The chemical problem at this site on Bradyrhizobium ketosteroid isomerase was to satisfy two kinds of surface at once. Its helices presented nonpolar side chains flanked by acids, while the adjoining loops and strands offered charged groups and exposed backbone, which are costly to take out of water without a polar partner.

The target sequence was: MAPLPLANTEIVQFFRAWLDTFSGYVREVDYASARPLFHPDVLAFGTHNDVIPGLDQWVSSQWNNVWPKTTDFRFVFDQVTILASPDGTMATVVAPWTSTGYHPDGSSFPRPGRATMVFSKNRDGWLCVHSHMSLNRGVPQASHANRPVKAW

The starting binder was this nanobody (VHH): EVQLLESGGGEVQPGGSLRLSCAASGFTISDYQMSWYRQAPGKQREWVSTIYNSRVTLYAESVKGRFTISRDNAKNTLYLQMSSLRAEDTAVYYCATNGPDASETNGGWSYKYWGQGTLVTVKP

Numbering runs sequentially along each chain and follows no antibody scheme. Nobody measured binding, and all structures and outcomes here are computed predictions.

At the start, binder Trp47, Thr50 and Leu58 gathered around target Phe14, while binder Tyr52, Ser54 and Val56 covered target Pro36. Framework residues Arg45 and Lys64 formed salt bridges with target Glu10 and Asp20, respectively. CDR1 and CDR3 met the target segment from Lys121 to Trp126, and CDR3 also reached target Asp87. Each mutant was made from the running best and compared with it.

The first mutant changed binder glutamine 33 to methionine, and predicted engagement of the target waned sharply. This CDR1 glutamine had hydrogen-bonded to the backbone of target Asp124 and Trp126 while resting against Asp124 and Gly125. Methionine has similar reach but no amide, so losing those bonds was a plausible cause, although the mutant gave no reliable pose to inspect.

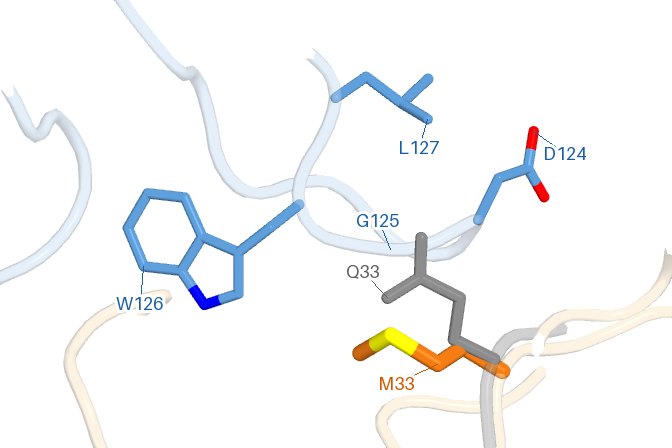
Binder glutamine 33 to methionine, with the old side chain in gray, the new one in orange, and target Asp124, Gly125, Trp126 and Leu127 in blue. The close-ups each come from a single predicted structure, whose polar contacts are dashed; the text goes by what most predictions agree on, which may be fewer bonds.

For the mutant taking glycine 107 to proline in CDR3, predicted binding deteriorated. The glycine had only grazed target Asp87, and the mutant could not be placed with confidence. With so little contact to lose, the cost may have come from proline restricting the shape of the loop.

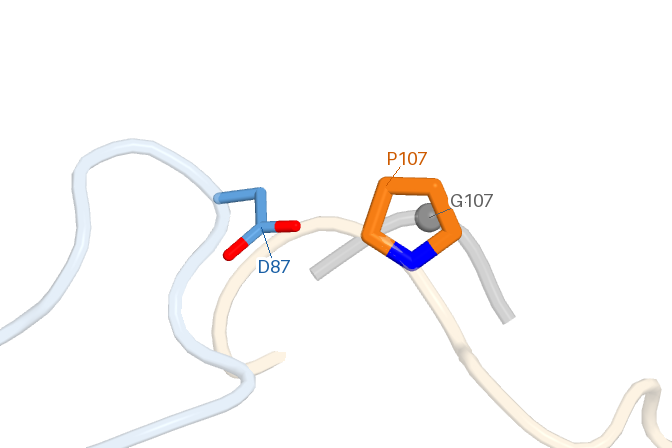
Binder glycine 107 to proline, beside target Asp87.

With CDR3 tryptophan 109 changed to valine, the target was expected to be held far more weakly. The tryptophan had lain against target Ile11, Ala84 and Gly88, and its backbone had hydrogen-bonded to target Lys121. No dependable pose emerged for valine, whose branching next to the backbone may have suited this loop poorly.

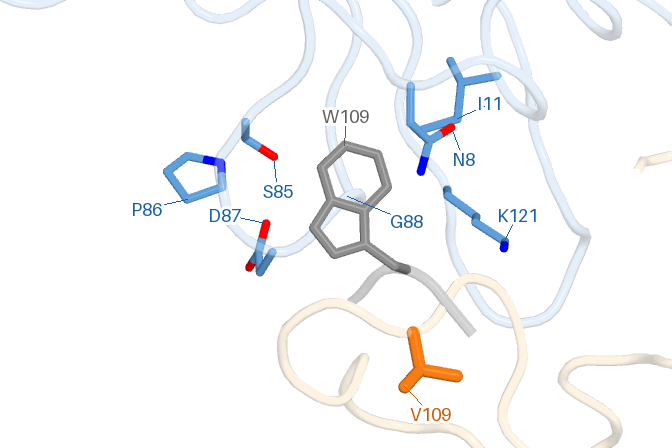
Binder tryptophan 109 to valine, with target Asn8, Ile11, Ser85 through Gly88, and Lys121.

The model suggested that changing binder tryptophan 109 to leucine left affinity far lower than before. The binding geometry was again uncertain. Leucine branches farther out than valine, so branching alone could not explain both results, and simply offering target Ile11 another hydrophobic side chain seemed insufficient.

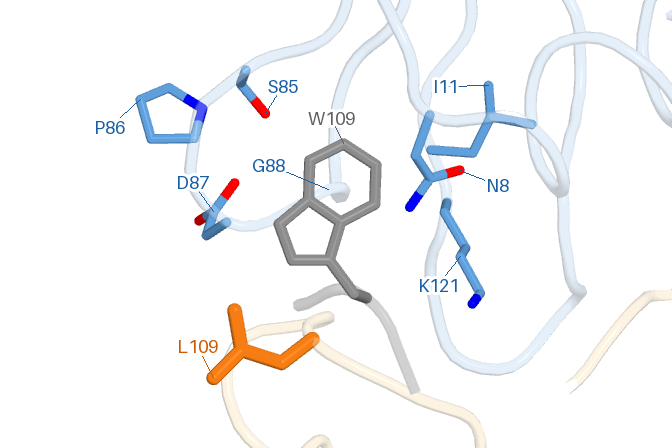
Binder tryptophan 109 to leucine, with target Asn8, Ile11, Ser85 through Gly88, and Lys121.

Computed engagement waned when binder tryptophan 109 went to glutamine, though less severely than with valine or leucine. An amide might be easier to accommodate beside the polar loop around target Asp87, but there was no trustworthy pose to confirm it. The starting design remained the running best.

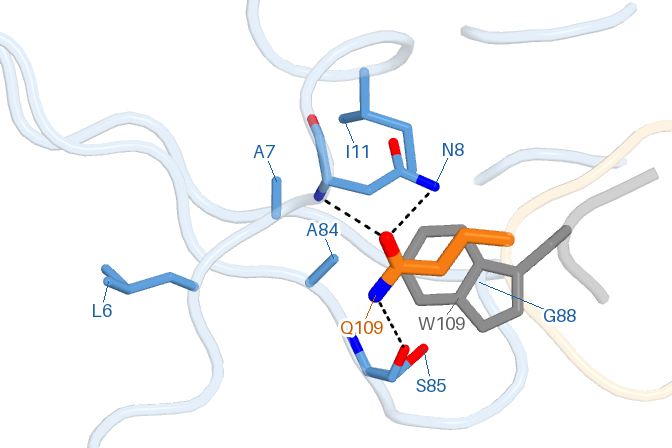
Binder tryptophan 109 to glutamine, with target residues including Asn8, Ile11, Ala84 and Gly88.

For alanine 102 to serine in CDR3, modelled binding persisted essentially unchanged. Alanine had made only glancing contact with target Arg123, and the serine hydroxyl found no steady partner. Elsewhere, the backbone bond from binder Trp109 to target Lys121 disappeared without evident cost. The mutation was not kept.

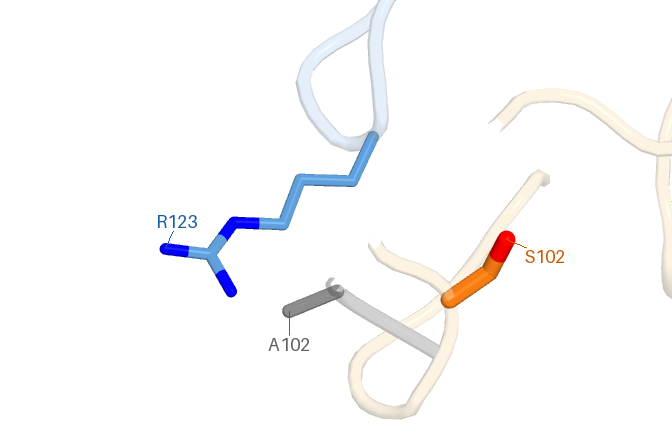
Binder alanine 102 to serine, near target Arg123.

With CDR3 tyrosine 111 changed to aspartate, the target was predicted to be held far more tightly. Tyrosine had merely leaned on target Lys121, whereas aspartate formed a salt bridge with it. Binder Tyr32 also gained a hydrogen bond to target Arg123. Answering the lysine's positive charge with a carboxylate was the likeliest source of the gain, and this mutant became the running best.

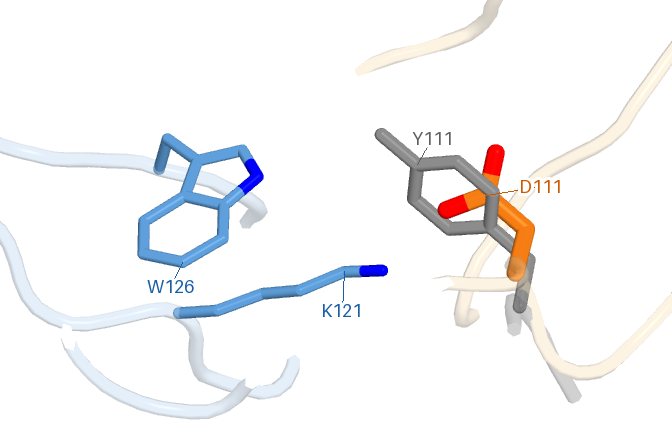
Binder tyrosine 111 to aspartate, with target Lys121 and Trp126.

The model suggested that changing binder alanine 102 to glycine left affinity about where it was. Alanine had skimmed target Arg123, and glycine brushed both Asn122 and Arg123, while the bond from binder Tyr32 to that arginine was lost. Removing the methyl group created no firm contact, and the running best kept its alanine.

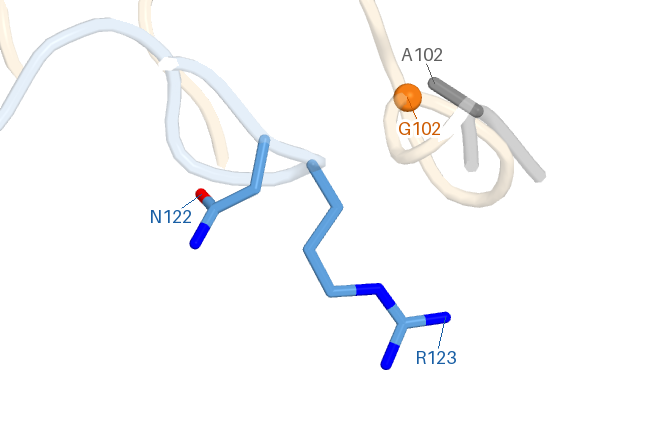
Binder alanine 102 to glycine, with target Asn122 and Arg123.

Predicted engagement held roughly steady when CDR3 asparagine 98 went to glutamine. Asparagine had hydrogen-bonded to the backbone of target Asn122, but the longer glutamine settled against target Arg123 instead. Binder Trp109 also lost its backbone bond to target Lys121. The new packing may have offset those losses, but the mutation was not carried forward.

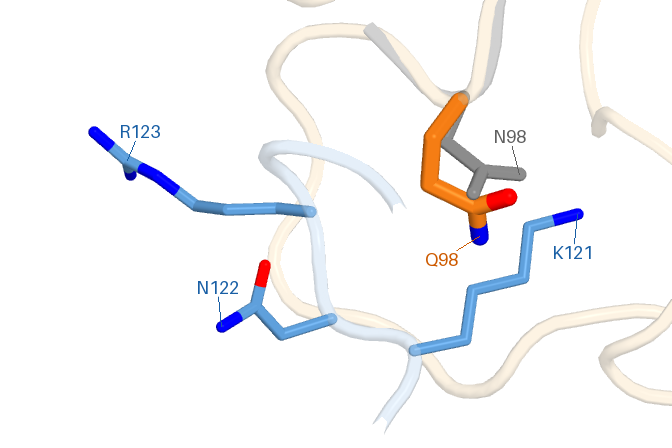
Binder asparagine 98 to glutamine, with target Lys121, Asn122 and Arg123.

For valine 56 to tyrosine in CDR2, computed binding deteriorated badly. Valine had sat against target Pro36, a compact nonpolar pairing, and the mutant had no convincing placement. A much larger aromatic side chain probably could not fit there without disturbing neighbouring contacts.

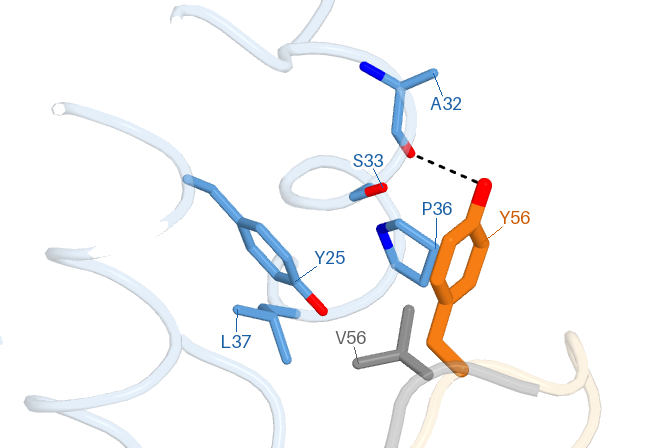
Binder valine 56 to tyrosine, with target Tyr25, Ala32, Ser33, Pro36 and Leu37.

With binder tryptophan 109 changed to glycine, the target was expected to be held more tightly. The contacts with target Ile11, Ala84 and Gly88 vanished, but the backbone bond to target Lys121 survived. In the framework, Glu46 and the backbone of Trp47 gained hydrogen bonds to target Gln13, and Trp47 reached target Glu10. Binder Tyr32 lost its bond to target Arg123.

One reading was that glycine let the loop and framework settle differently, whereas valine, leucine and glutamine gave up the ring without granting that freedom. Those three were tested before binder Asp111 was present, however, so the comparison was imperfect. Gly109 joined Asp111 in the running best.

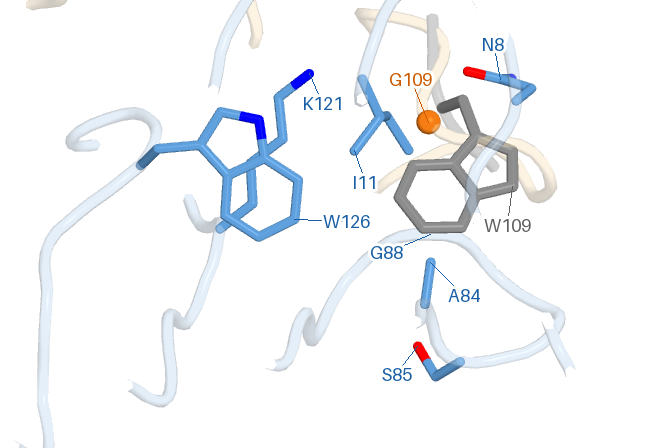
Binder tryptophan 109 to glycine, with target residues including Ile11, Ala84, Gly88 and Lys121.

The model suggested that changing CDR2 leucine 58 to valine left affinity much lower. Leucine had spanned target Phe14, Ala17, Trp18 and Thr21, a largely nonpolar stripe along one helix. The mutant's pose was unresolved, but valine, one carbon shorter, probably could not cover the same surface.

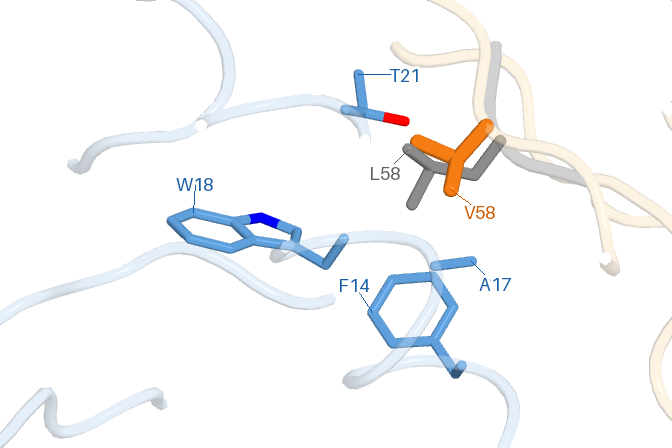
Binder leucine 58 to valine, with target Phe14, Ala17, Trp18 and Thr21.

Modelled engagement fell steeply when CDR2 tyrosine 52 went to methionine. Tyrosine had covered target Pro36 and Leu37 and hydrogen-bonded to the backbone of target Trp126. Methionine kept only the Leu37 contact, and the bond between binder Glu46 and target Gln13 also went. A flexible thioether was apparently a poor substitute for a broad ring with a polar tip.

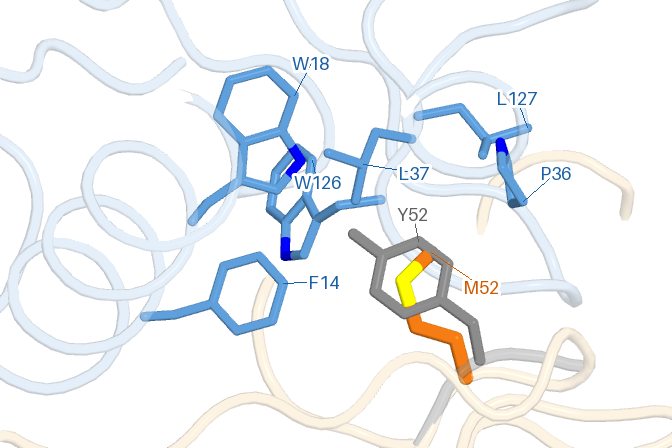
Binder tyrosine 52 to methionine, with target residues including Pro36, Leu37 and Trp126.

For binder leucine 58 to isoleucine, predicted binding deteriorated greatly. Isoleucine still touched target Phe14 and Thr21 but no longer met Ala17 or Trp18. Binder Glu46 lost its bond to target Gln13, and binder Trp47 its contact with target Glu10. Because the two isomers share size and nonpolar character, the result pointed to shape, specifically where the side chain branches.

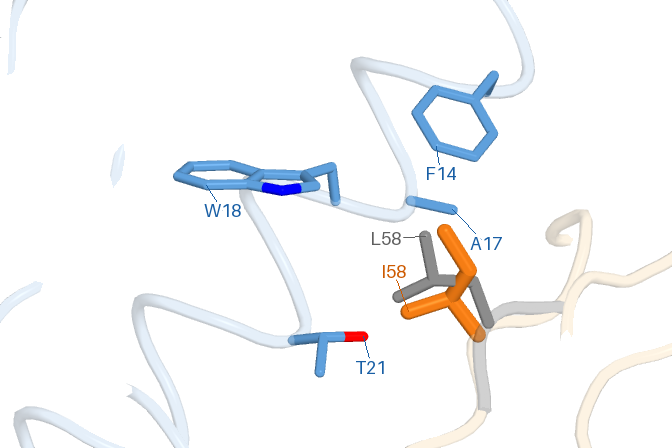
Binder leucine 58 to isoleucine, with target Phe14, Ala17, Trp18 and Thr21.

With binder alanine 102 changed to glycine, now alongside Gly109 and Asp111, the target was predicted to be held more tightly. Alanine had rested against target Arg123, and glycine instead made a backbone-to-backbone hydrogen bond with it. Binder Thr105 gained a bond to the backbone of target Asp87. In exchange, binder Gln33 lost its packing against target Asp124, and binder Tyr52 its bond to target Trp126.

The same mutation had been neutral with binder Trp109 present, which suggested that the two glycines together let CDR3 bring its backbone into bonding position. This mutant became the running best.

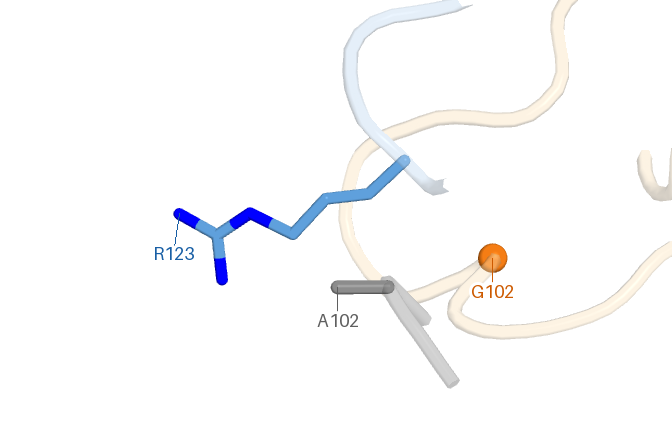
Binder alanine 102 to glycine, beside target Arg123.

The model suggested that changing binder leucine 58 to asparagine left affinity far lower, and it offered no reliable pose. Asparagine branches at the same point as leucine, but would present a polar amide to the patch formed by target Phe14, Ala17, Trp18 and Thr21. Taken with valine and isoleucine, this implied a need for both leucine's shape and its hydrophobicity.

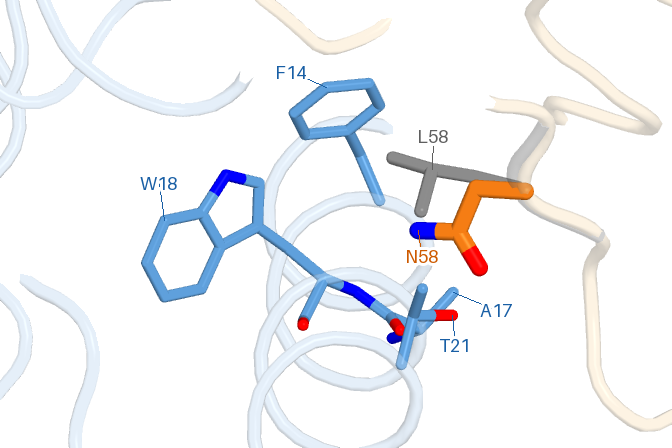
Binder leucine 58 to asparagine, laid onto the earlier design's pose, with target Phe14, Ala17, Trp18 and Thr21.

Computed engagement waned drastically when binder tyrosine 52 went to proline. In the running best, tyrosine lay against target Pro36 and Leu37 without its earlier hydrogen bond, so losing that bond could not be the explanation. The mutant could not be positioned reliably, but proline probably sacrificed the ring's packing and may also have distorted CDR2.

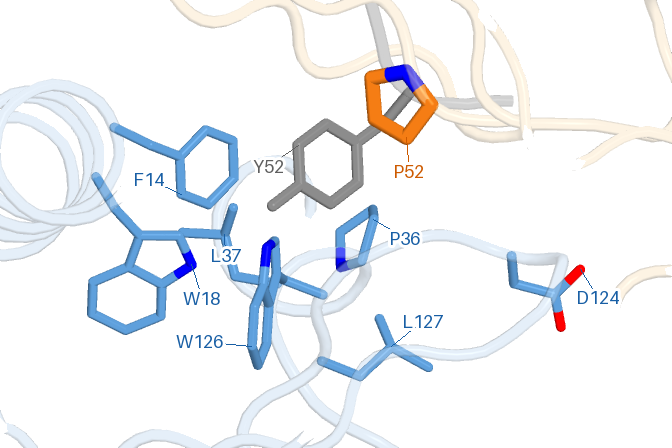
Binder tyrosine 52 to proline, with target residues including Phe14, Pro36, Leu37 and Trp126.

For serine 54 to methionine in CDR2, predicted binding stayed about the same. Serine had touched target Pro36, whereas methionine made no lasting contact. Elsewhere, binder Tyr52 reached target Phe14 and regained its bond to the backbone of target Trp126, and binder Gly99 formed a backbone-to-backbone bond with target Arg123. These additions brought no net advantage, for reasons the contacts did not reveal, and serine stayed.

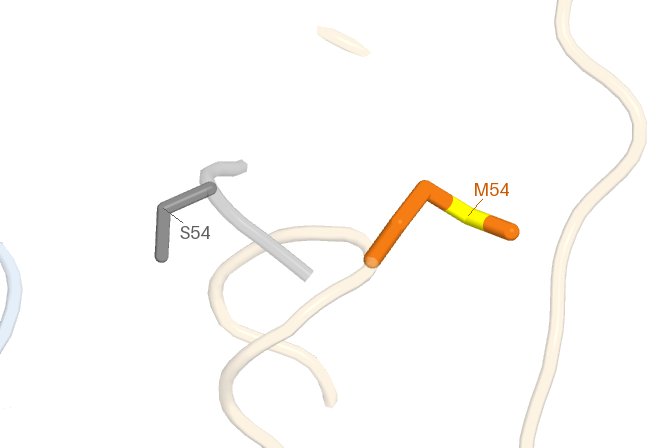
Binder serine 54 to methionine, with the old binder laid onto the new pose and no target residue close enough to be drawn.

The best design overall combined tyrosine 111 to aspartate, tryptophan 109 to glycine and alanine 102 to glycine. It ranked far above the start, and its interface was predicted with confidence.

Its sequence was: EVQLLESGGGEVQPGGSLRLSCAASGFTISDYQMSWYRQAPGKQREWVSTIYNSRVTLYAESVKGRFTISRDNAKNTLYLQMSSLRAEDTAVYYCATNGPDGSETNGGGSDKYWGQGTLVTVKP

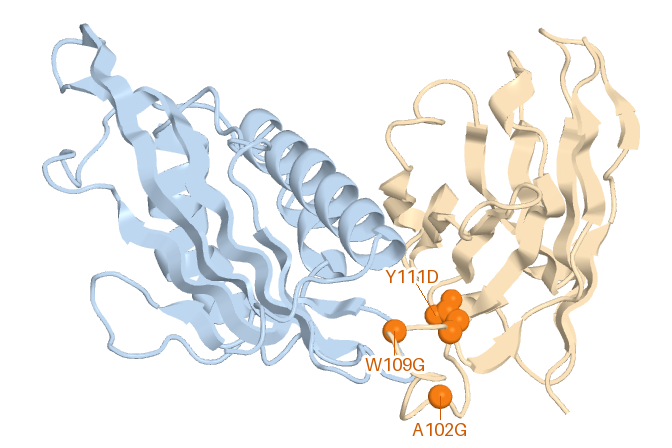
The whole final complex, with the target in pale blue, the binder in pale orange, and side chains that differ from the start as orange spheres.

Against the target's helices, the predictions favored closely fitted packing: binder Leu58 across target Phe14, Ala17, Trp18 and Thr21, the ring of binder Tyr52 over target Pro36 and Leu37, and a compact binder Val56 alongside. Framework Trp47 and the salt bridges from Arg45 and Lys64 remained part of the interface, though no mutation tested them.

Against the loops and strands, they favored an amide at binder position 33 for the target backbone and a carboxylate at 111 for target Lys121. They also favored glycine at binder position 109 and, once that was present, at 102, both bonding through their backbones. Binder positions 54 and 98 tolerated the substitutions tried. The binder changes they argued against were shortening, rebranching or adding polarity to Leu58, removing the ring at 52, adding a bulky ring at 56, and placing methionine at 33, proline at 107 or a mid-sized side chain at 109.